# Shaping a minibinder against a YokE-like PH domain protein

We began with a helical minibinder of 72 residues, its third helix lying across a largely helical patch of the target, a YokE-like PH domain-containing protein from Micromonosporaceae. Every structure and binding outcome here came from computation rather than experiment.

The target: MDVFSRTFLPATSEAGLAIPVVSRHMPVLRRCVTPEETTVLVTRCQRPATPMAGAFLLLLTNRRLVISREGRLLRRAQLHLSAPLRELTNVIWISDERAPAIELAVTGVDGIRERFWIPLPDQFRVRHVDALLSHAFRPRTGEATPYYPAPRSARGRTSTRTLAPT

The starting binder: MSLLERFKSFFDAGKLSEAKEVALEILDGIKDSDDGDKDEYLLILWQVFTFLRKKHGMSSEEILAFFDEAEQ

Here is the predicted structure of the unmutated complex.
Amino acid sequence: MDVFSRTFLPATSEAGLAIPVVSRHMPVLRRCVTPEETTVLVTRCQRPATPMAGAFLLLLTNRRLVISREGRLLRRAQLHLSAPLRELTNVIWISDERAPAIELAVTGVDGIRERFWIPLPDQFRVRHVDALLSHAFRPRTGEATPYYPAPRSARGRTSTRTLAPT
Amino acid sequence: MSLLERFKSFFDAGKLSEAKEVALEILDGIKDSDDGDKDEYLLILWQVFTFLRKKHGMSSEEILAFFDEAEQ
């Protein structure tokens, strides 16, 4: 079993994804990744301002972020975003254990700012996903680690999650 | 009978060697087929994983070990 499949299957299970959802999105997502890529996270997400606006599936690997949109009439999903992690800038997320959810924002090479709301079942999943995002978007070798939460940061910094007293 | 239904039947009957043979057919389908057919085999693999997790209470680690044993 290739590395992608071996890591993707458990990740979908952890996210509680239903068969119809996986069936519609899998073909689009699989074509964006190589067999050697490790799945870090797969989860449903949506736009933060319009919760009734179409649903997305977010796939994060050790190499890229892939986002697919639900297709019309619940047919095959459509690719929305596929970008290597190094091409994403101004990556910021805010964890809210009370919601519970994470808001993720990224900027692609086209300069377009994308924002996603990631609803999660409980505070423990919020903490886990926050740790996965922190690892995937960690600063490159040689970047200093702050002792306390840094202000909002660009590229490869730890999130500005839950700045007190937010 | 589909690959998924053959797997479920053998596994539910405790015929683990036969279930592993079906698992190998699925894995070979992913490895050897063109992109269209790979999508179908990968979806069957996902459905088998979900069946083992939900119906048989297997952890992800136990399920992956089952597939590893099938490939040996």

In the middle of helix 3, the binder's L42, L43, L45, W46 and F49 met a mostly nonpolar target surface that included L9, P10, I19, V22 and M26. At one end, the binder's D35 and D39 formed salt bridges with target R30, and D39 also reached R31. At the other, binder R53 hydrogen-bonded to target S13. Alongside, the binder's L27, L64, F67 and E71 gathered around target M1, while its D68 paired with target R6.

Each round changed the parent sequence, meaning the best design up to that point.

## Round 1: K38F

Should K38F be adopted, the prediction ran, the target would be held more weakly. The binder's lysine had only grazed target R30, whereas phenylalanine rested against it, and binder D39 gained a salt bridge to target R76. Those added contacts did not explain the decline. We kept the lysine.

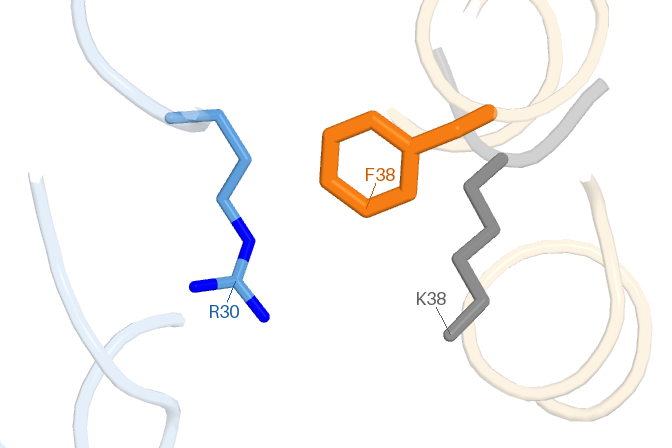
K38F beside target R30, with the old side chain in gray, the new one in orange and target residues in blue. The close-ups each come from a single predicted structure, whose polar contacts are dashed; the text goes by what most predictions agree on, which may be fewer bonds.

## Round 2: L42E+L45Y

Against the target, L42E+L45Y made for a far worse predicted binder, which could not be placed reliably. Binder L42 had touched target M26 and R30, and L45 had touched M1 and L9. A charge and a bulky polar ring probably suited this greasy stretch poorly, though we could not separate their effects. Both leucines stayed.

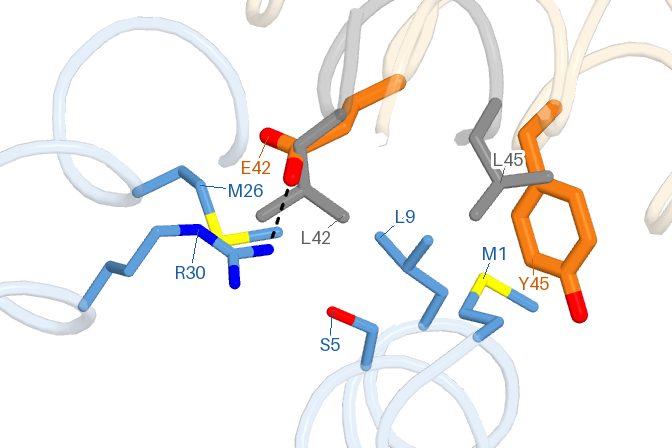
L42E+L45Y with target M1, S5, L9, M26 and R30.

## Round 3: K38R

The expected effect of K38R on affinity was detrimental. Arginine kept the binder's positive charge but lost even the lysine's glancing contact with target R30. So small a difference offered little explanation, and the parent sequence stood.

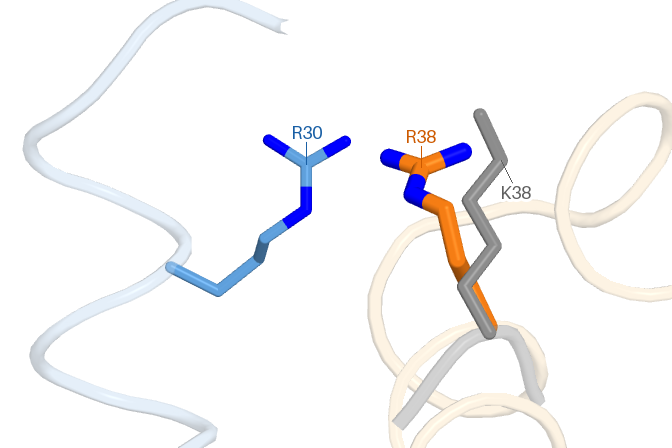
K38R near target R30.

## Round 4: F49Y+T50E

Relative to the parent sequence, F49Y+T50E strengthened the modelled association. The binder's tyrosine preserved the ring's contacts with target L9 and P10 and extended to S13. Binder T50 had made no lasting contact, but glutamate hydrogen-bonded to that same serine. Elsewhere, binder K38 settled against target R30, and S60 drew away from target P10.

Fuller engagement of the serine plausibly helped, although neither change could take the credit alone. We carried both forward.

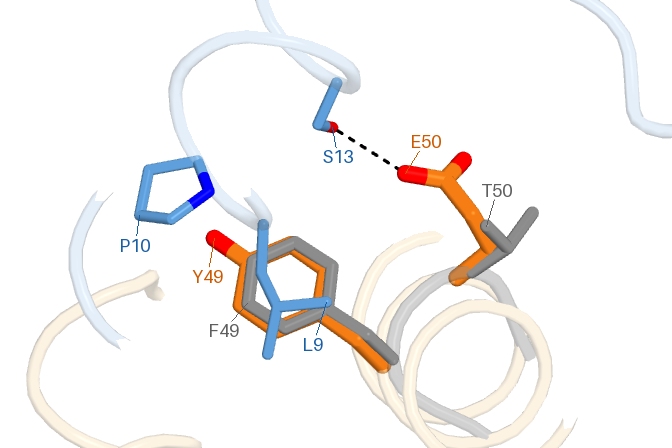
F49Y+T50E with target L9, P10 and S13.

## Round 5: D35W+S60W

Under D35W+S60W, predicted binding was much worse, and no dependable arrangement of the complex emerged. Binder D35 had held target R30 through a salt bridge and a backbone hydrogen bond, while S60 merely brushed target P10. Losing the acid, making room for the tryptophans, or both may have been responsible. We dropped the pair.

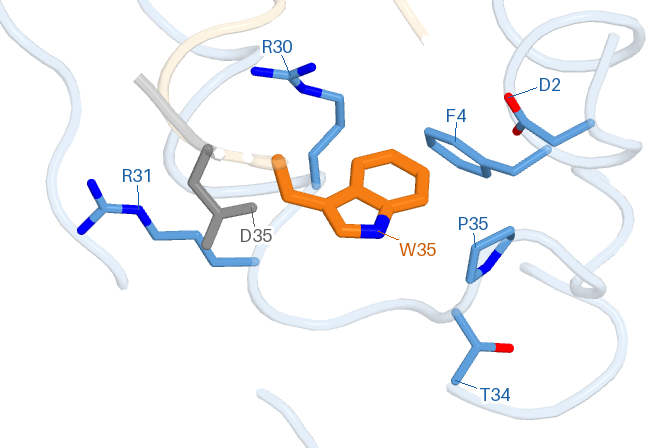
D35W amid target D2, F4, R30, R31, T34 and P35.

## Round 6: D39L

In comparison to the parent sequence, the binder carrying D39L showed a large loss of predicted affinity. Leucine kept the contact with target P27 and added M26, but could not form the aspartate's salt bridges to R30 and R31. The binder's D35 and K38 let go of R30 too, suggesting that D39 steadied this whole end of the helix. The aspartate stayed.

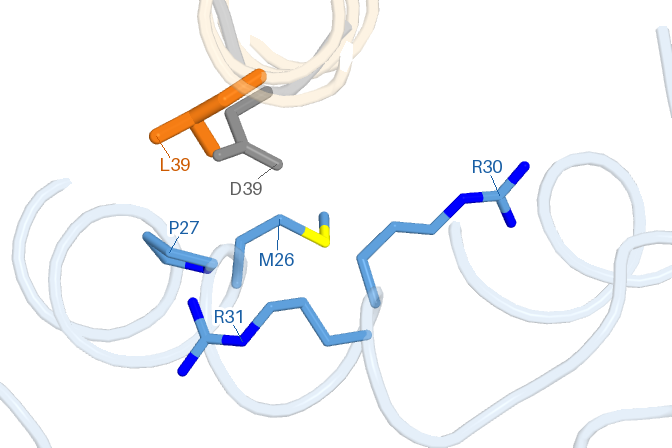
D39L with target M26, P27, R30 and R31.

## Round 7: Y49D+E50V

With Y49D+E50V adopted, the target was expected to be held far more weakly, and the binder's placement became uncertain. Its Y49 had covered target L9, P10 and S13, and its E50 had hydrogen-bonded to S13. Aspartate offered charge in place of a broad ring, and valine's side chain could not hydrogen-bond, so either might have hurt. Neither was kept.

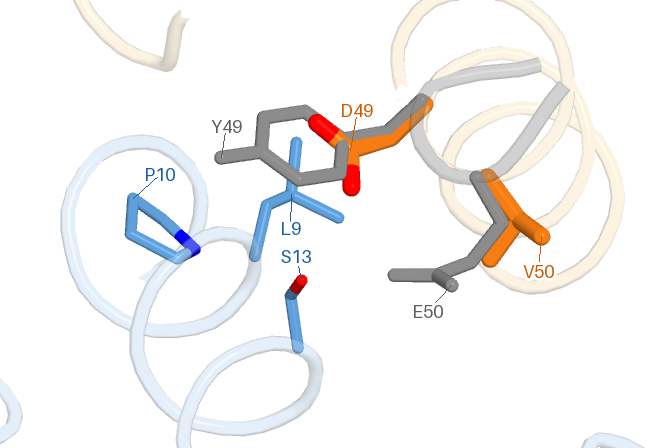
Y49D+E50V with target L9, P10 and S13.

## Round 8: D39Y

D39Y made for a worse binder in the prediction. Tyrosine lay against target M26, P27 and R30, but the aspartate's salt bridges were gone. Binder D35 again released R30, and binder K38 now sat close to that arginine's like charge. Extra surface apparently could not replace charge pairing, and we kept D39.

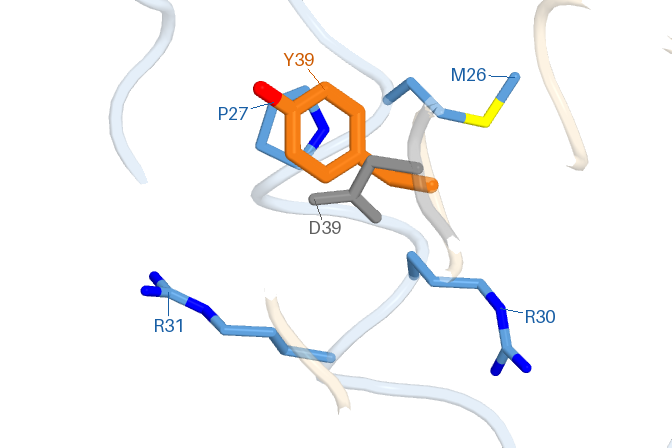
D39Y with target M26, P27, R30 and R31.

## Round 9: K38F+F67I

The computed effect of K38F+F67I on affinity was strongly detrimental. At binder position 38, phenylalanine touched target R30, as lysine by now did. At 67, isoleucine scarcely reached target M1, which the ring had leaned on. Uncovering that methionine may have added to the cost, but K38F had already fared poorly alone on an earlier parent sequence. We discarded both.

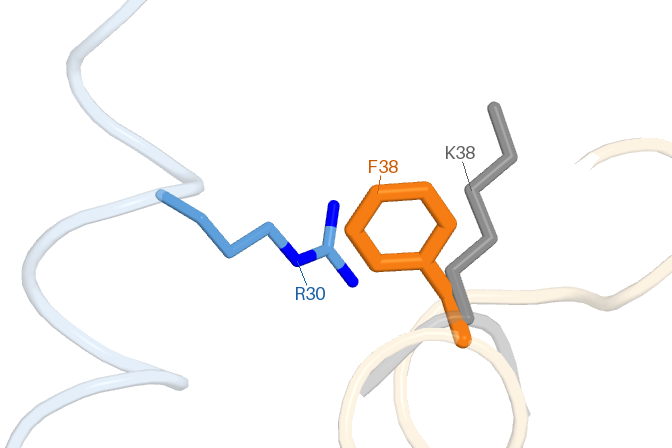
K38F beside target R30.

## Round 10: L27N+D68E

L27N+D68E greatly weakened the predicted association. The polar asparagine all but lost the contact that binder L27 had made with target M1. Glutamate, despite keeping the charge of binder D68, gave up the salt bridge and only skimmed target R6, perhaps because its extra length misplaced the acid. The blame could not be divided, and the parent sequence stood.

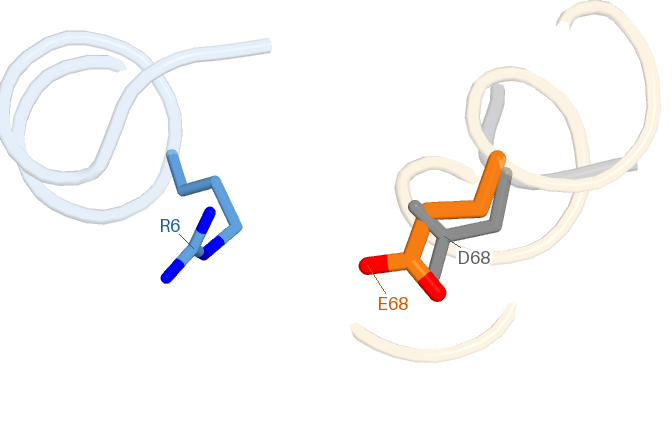
D68E near target R6.

## Round 11: K31D+W46F

Under K31D+W46F, modelled binding was better. The binder's phenylalanine kept the tryptophan's contacts with target L9, T12, I19 and V22, gave up L17 and the hydrogen bond to T12, and added S13. Binder L43 reached target V22, while L42 left R30. Binder K31 had had no regular partner, and its replacement sat near target D2, a like charge that would ordinarily repel.

The smaller ring may have seated the helix more comfortably, but we never saw either change alone. Both entered the parent sequence.

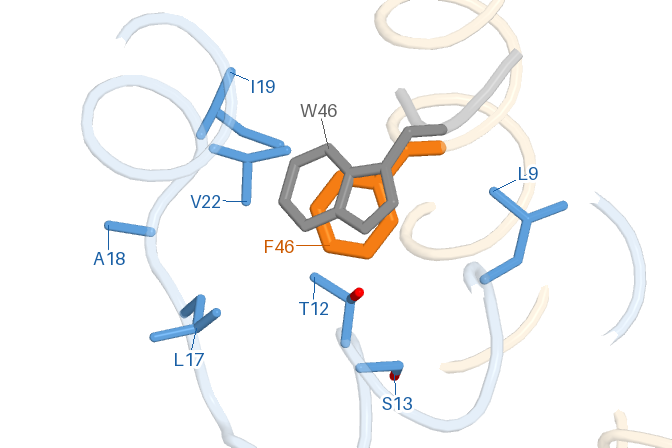
W46F among target L9, T12, S13, L17, A18, I19 and V22.

## Round 12: L42W+F46T

The binder carrying L42W+F46T showed a steep loss of expected affinity. Its tryptophan spread beyond the leucine's partner, target M26, to F4, S5 and R30. Threonine, however, retained only target L9 and I19, and binder E50 lost its hydrogen bond to target S13. An underfilled center, a crowded neighboring site, or both could have disturbed the helix. We kept neither change.

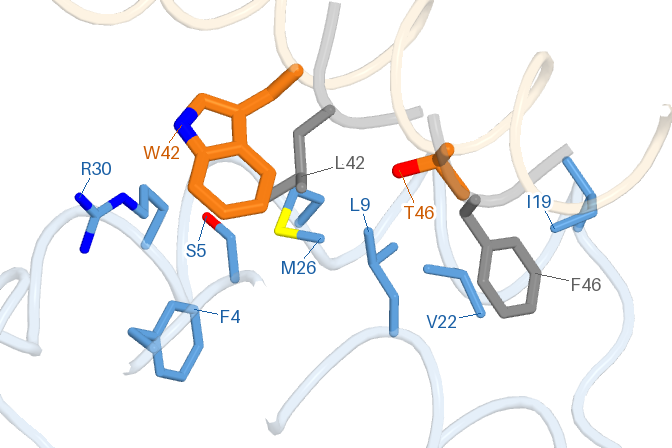
L42W+F46T with target F4, S5, L9, I19, V22, M26 and R30.

## Round 13: L64Q

Were L64Q adopted, the prediction said, the target would be held much more weakly. Binder L64 had rested against target R6, and glutamine instead hydrogen-bonded to that residue's backbone. Meanwhile binder F67 lost target M1, and contacts along helix 3 slipped too. The new bond seemed a poor trade for nonpolar packing, so leucine stayed.

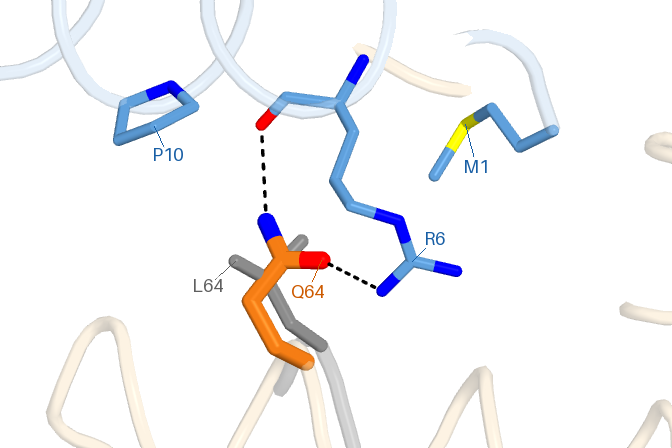
L64Q with target M1, R6 and P10.

## Round 14: Y49I+E50M

Y49I+E50M made for a far poorer predicted binder, with no trustworthy position on the target. Both side chains were hydrophobic, yet they offered neither the ring that had covered target L9 and P10 nor the acid that had bonded to S13. Greasiness alone apparently did not suffice, and we retained Y49 and E50.

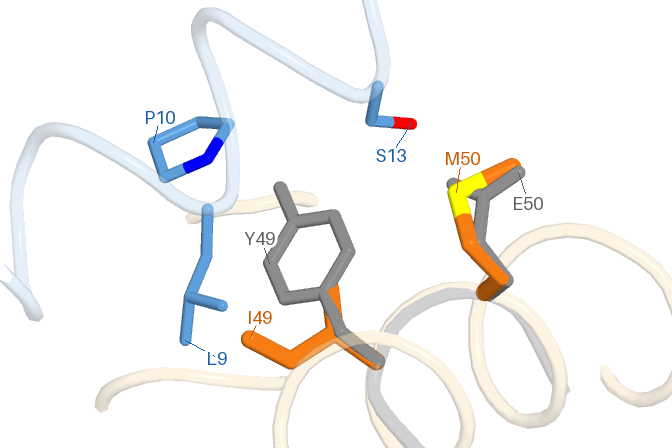
Y49I+E50M laid onto the earlier design's pose, with target L9, P10 and S13.

## Round 15: D39F

The modelled effect of D39F on affinity was severely detrimental. Like tyrosine, phenylalanine touched target M26, P27 and R30 at the expense of the salt bridges, and binder D35 again lost its hold on R30. Every uncharged replacement had now done this, which argued that the acid itself mattered. D39 remained.

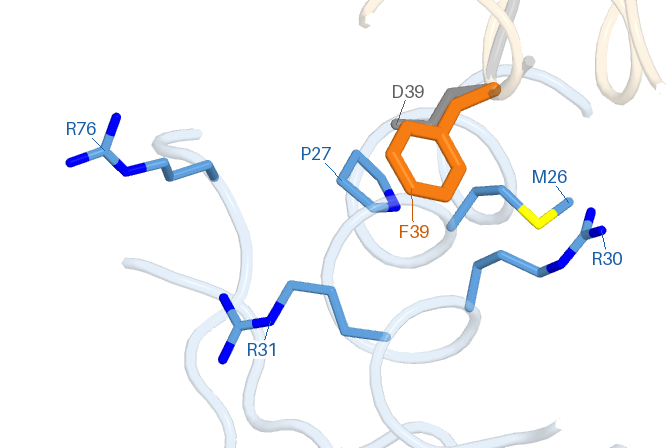
D39F with target M26, P27, R30, R31 and R76.

## Round 16: L43W

Relative to the parent sequence, L43W sharply weakened the computed association. Binder L43 had spanned target V22, S23 and M26, whereas tryptophan engaged only S23, albeit with a hydrogen bond. Farther along, binder F46 and Y49 lost target S13, and Y49 also lost P10. The bulky ring probably shifted the helix, and we kept leucine.

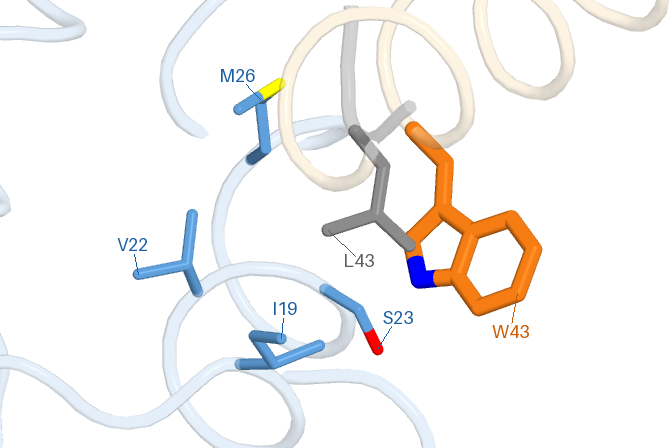
L43W with target I19, V22, S23 and M26.

## Round 17: K38I+Y49W

Under K38I+Y49W, binding was predicted to be worse. Isoleucine still touched target R30, and tryptophan kept the tyrosine's contacts with target L9 and P10 while hydrogen-bonding to S13. But binder D35 lost its backbone hydrogen bond to R30, and binder L43 left target V22 and M26. Either change might have caused those slips, and neither went forward.

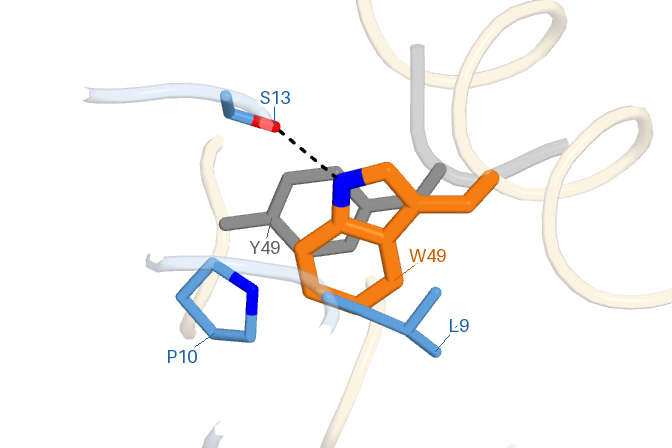
Y49W with target L9, P10 and S13.

## Round 18: E50Y

Compared with the parent sequence, the binder carrying E50Y showed a major loss of predicted affinity. Where glutamate had bonded to target S13, tyrosine hydrogen-bonded to the backbone of T12, S13 and L17 and touched I19. However, binder L43 lost target V22, F46 lost S13, and Y49 lost P10. The ring seemed to gain its contacts at its neighbors' expense, so E50 stayed.

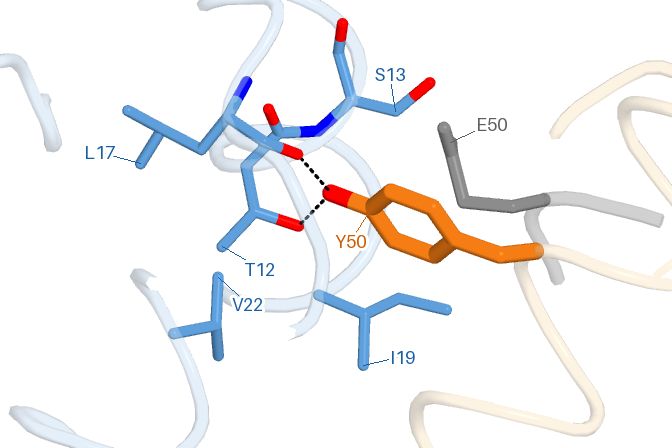
E50Y with target T12, S13, L17, I19 and V22.

## Round 19: L27I

With L27I adopted, the target was expected to be held more tightly. Isoleucine touched target M1 just as leucine had, and the differences lay nearby. Binder L42 gained target S5, L45 gained M1, and F67 gained L9, although L43 lost M26. Moving the side chain's branch point may have let the binder close more snugly around this end of the target. We kept the change.

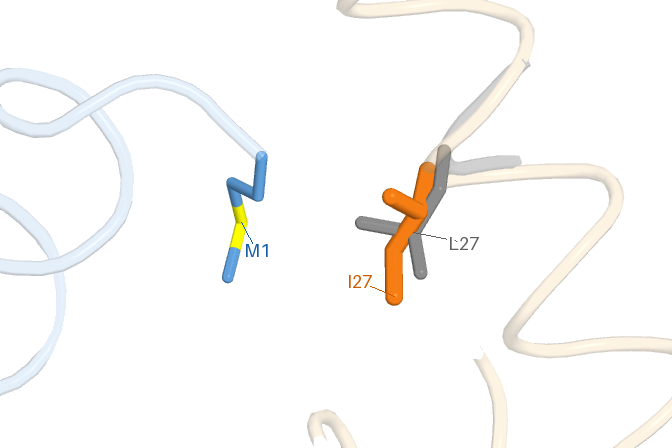
L27I against target M1.

## What this target wants from a binder

The best design overall carried L27I+K31D+W46F+F49Y+T50E. It had a confidently modelled interface and was predicted to bind far better than the starting design.

Its sequence: MSLLERFKSFFDAGKLSEAKEVALEIIDGIDDSDDGDKDEYLLILFQVYEFLRKKHGMSSEEILAFFDEAEQ

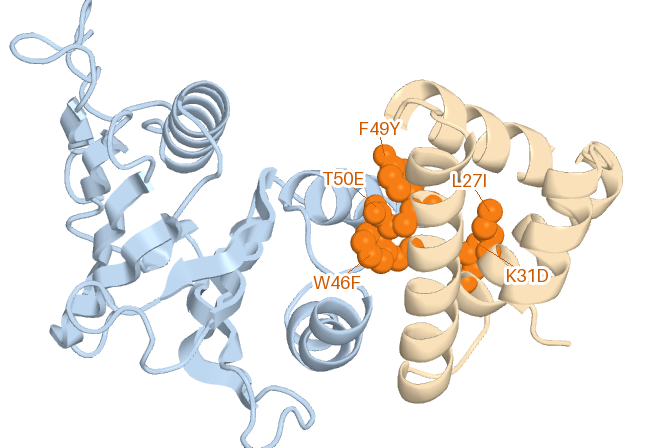
The final complex, with the target in pale blue, the binder in pale orange and side chains that differ from the start as orange spheres.

The predictions favored a nonpolar face on binder helix 3, with leucines at 42, 43 and 45 and rings at 46 and 49, covering the target from L9 and P10 across to I19, V22 and M26. Around target M1 and R6, they favored nonpolar side chains at binder positions 27, 64 and 67, with the isoleucine at 27 improving on leucine by itself.

At the edges, they favored matched polar partners. The clearest was binder D39 facing target R30 and R31, supported by D35. Binder E50 and R53 met target S13, and D68 met target R6. No variant replacing binder K38 improved on it, for unclear reasons, and the value of D31 was never isolated. Much of the support for positions 35, 42, 45, 46, 49, 67 and 68 likewise came from paired changes.

The predictions argued against trading the acid at binder position 39 for hydrophobic surface, putting polar side chains into the nonpolar patches, or forcing large rings into 43 or 50. Extra contacts at a single position repeatedly accompanied weaker predicted binding when the neighboring residues lost theirs.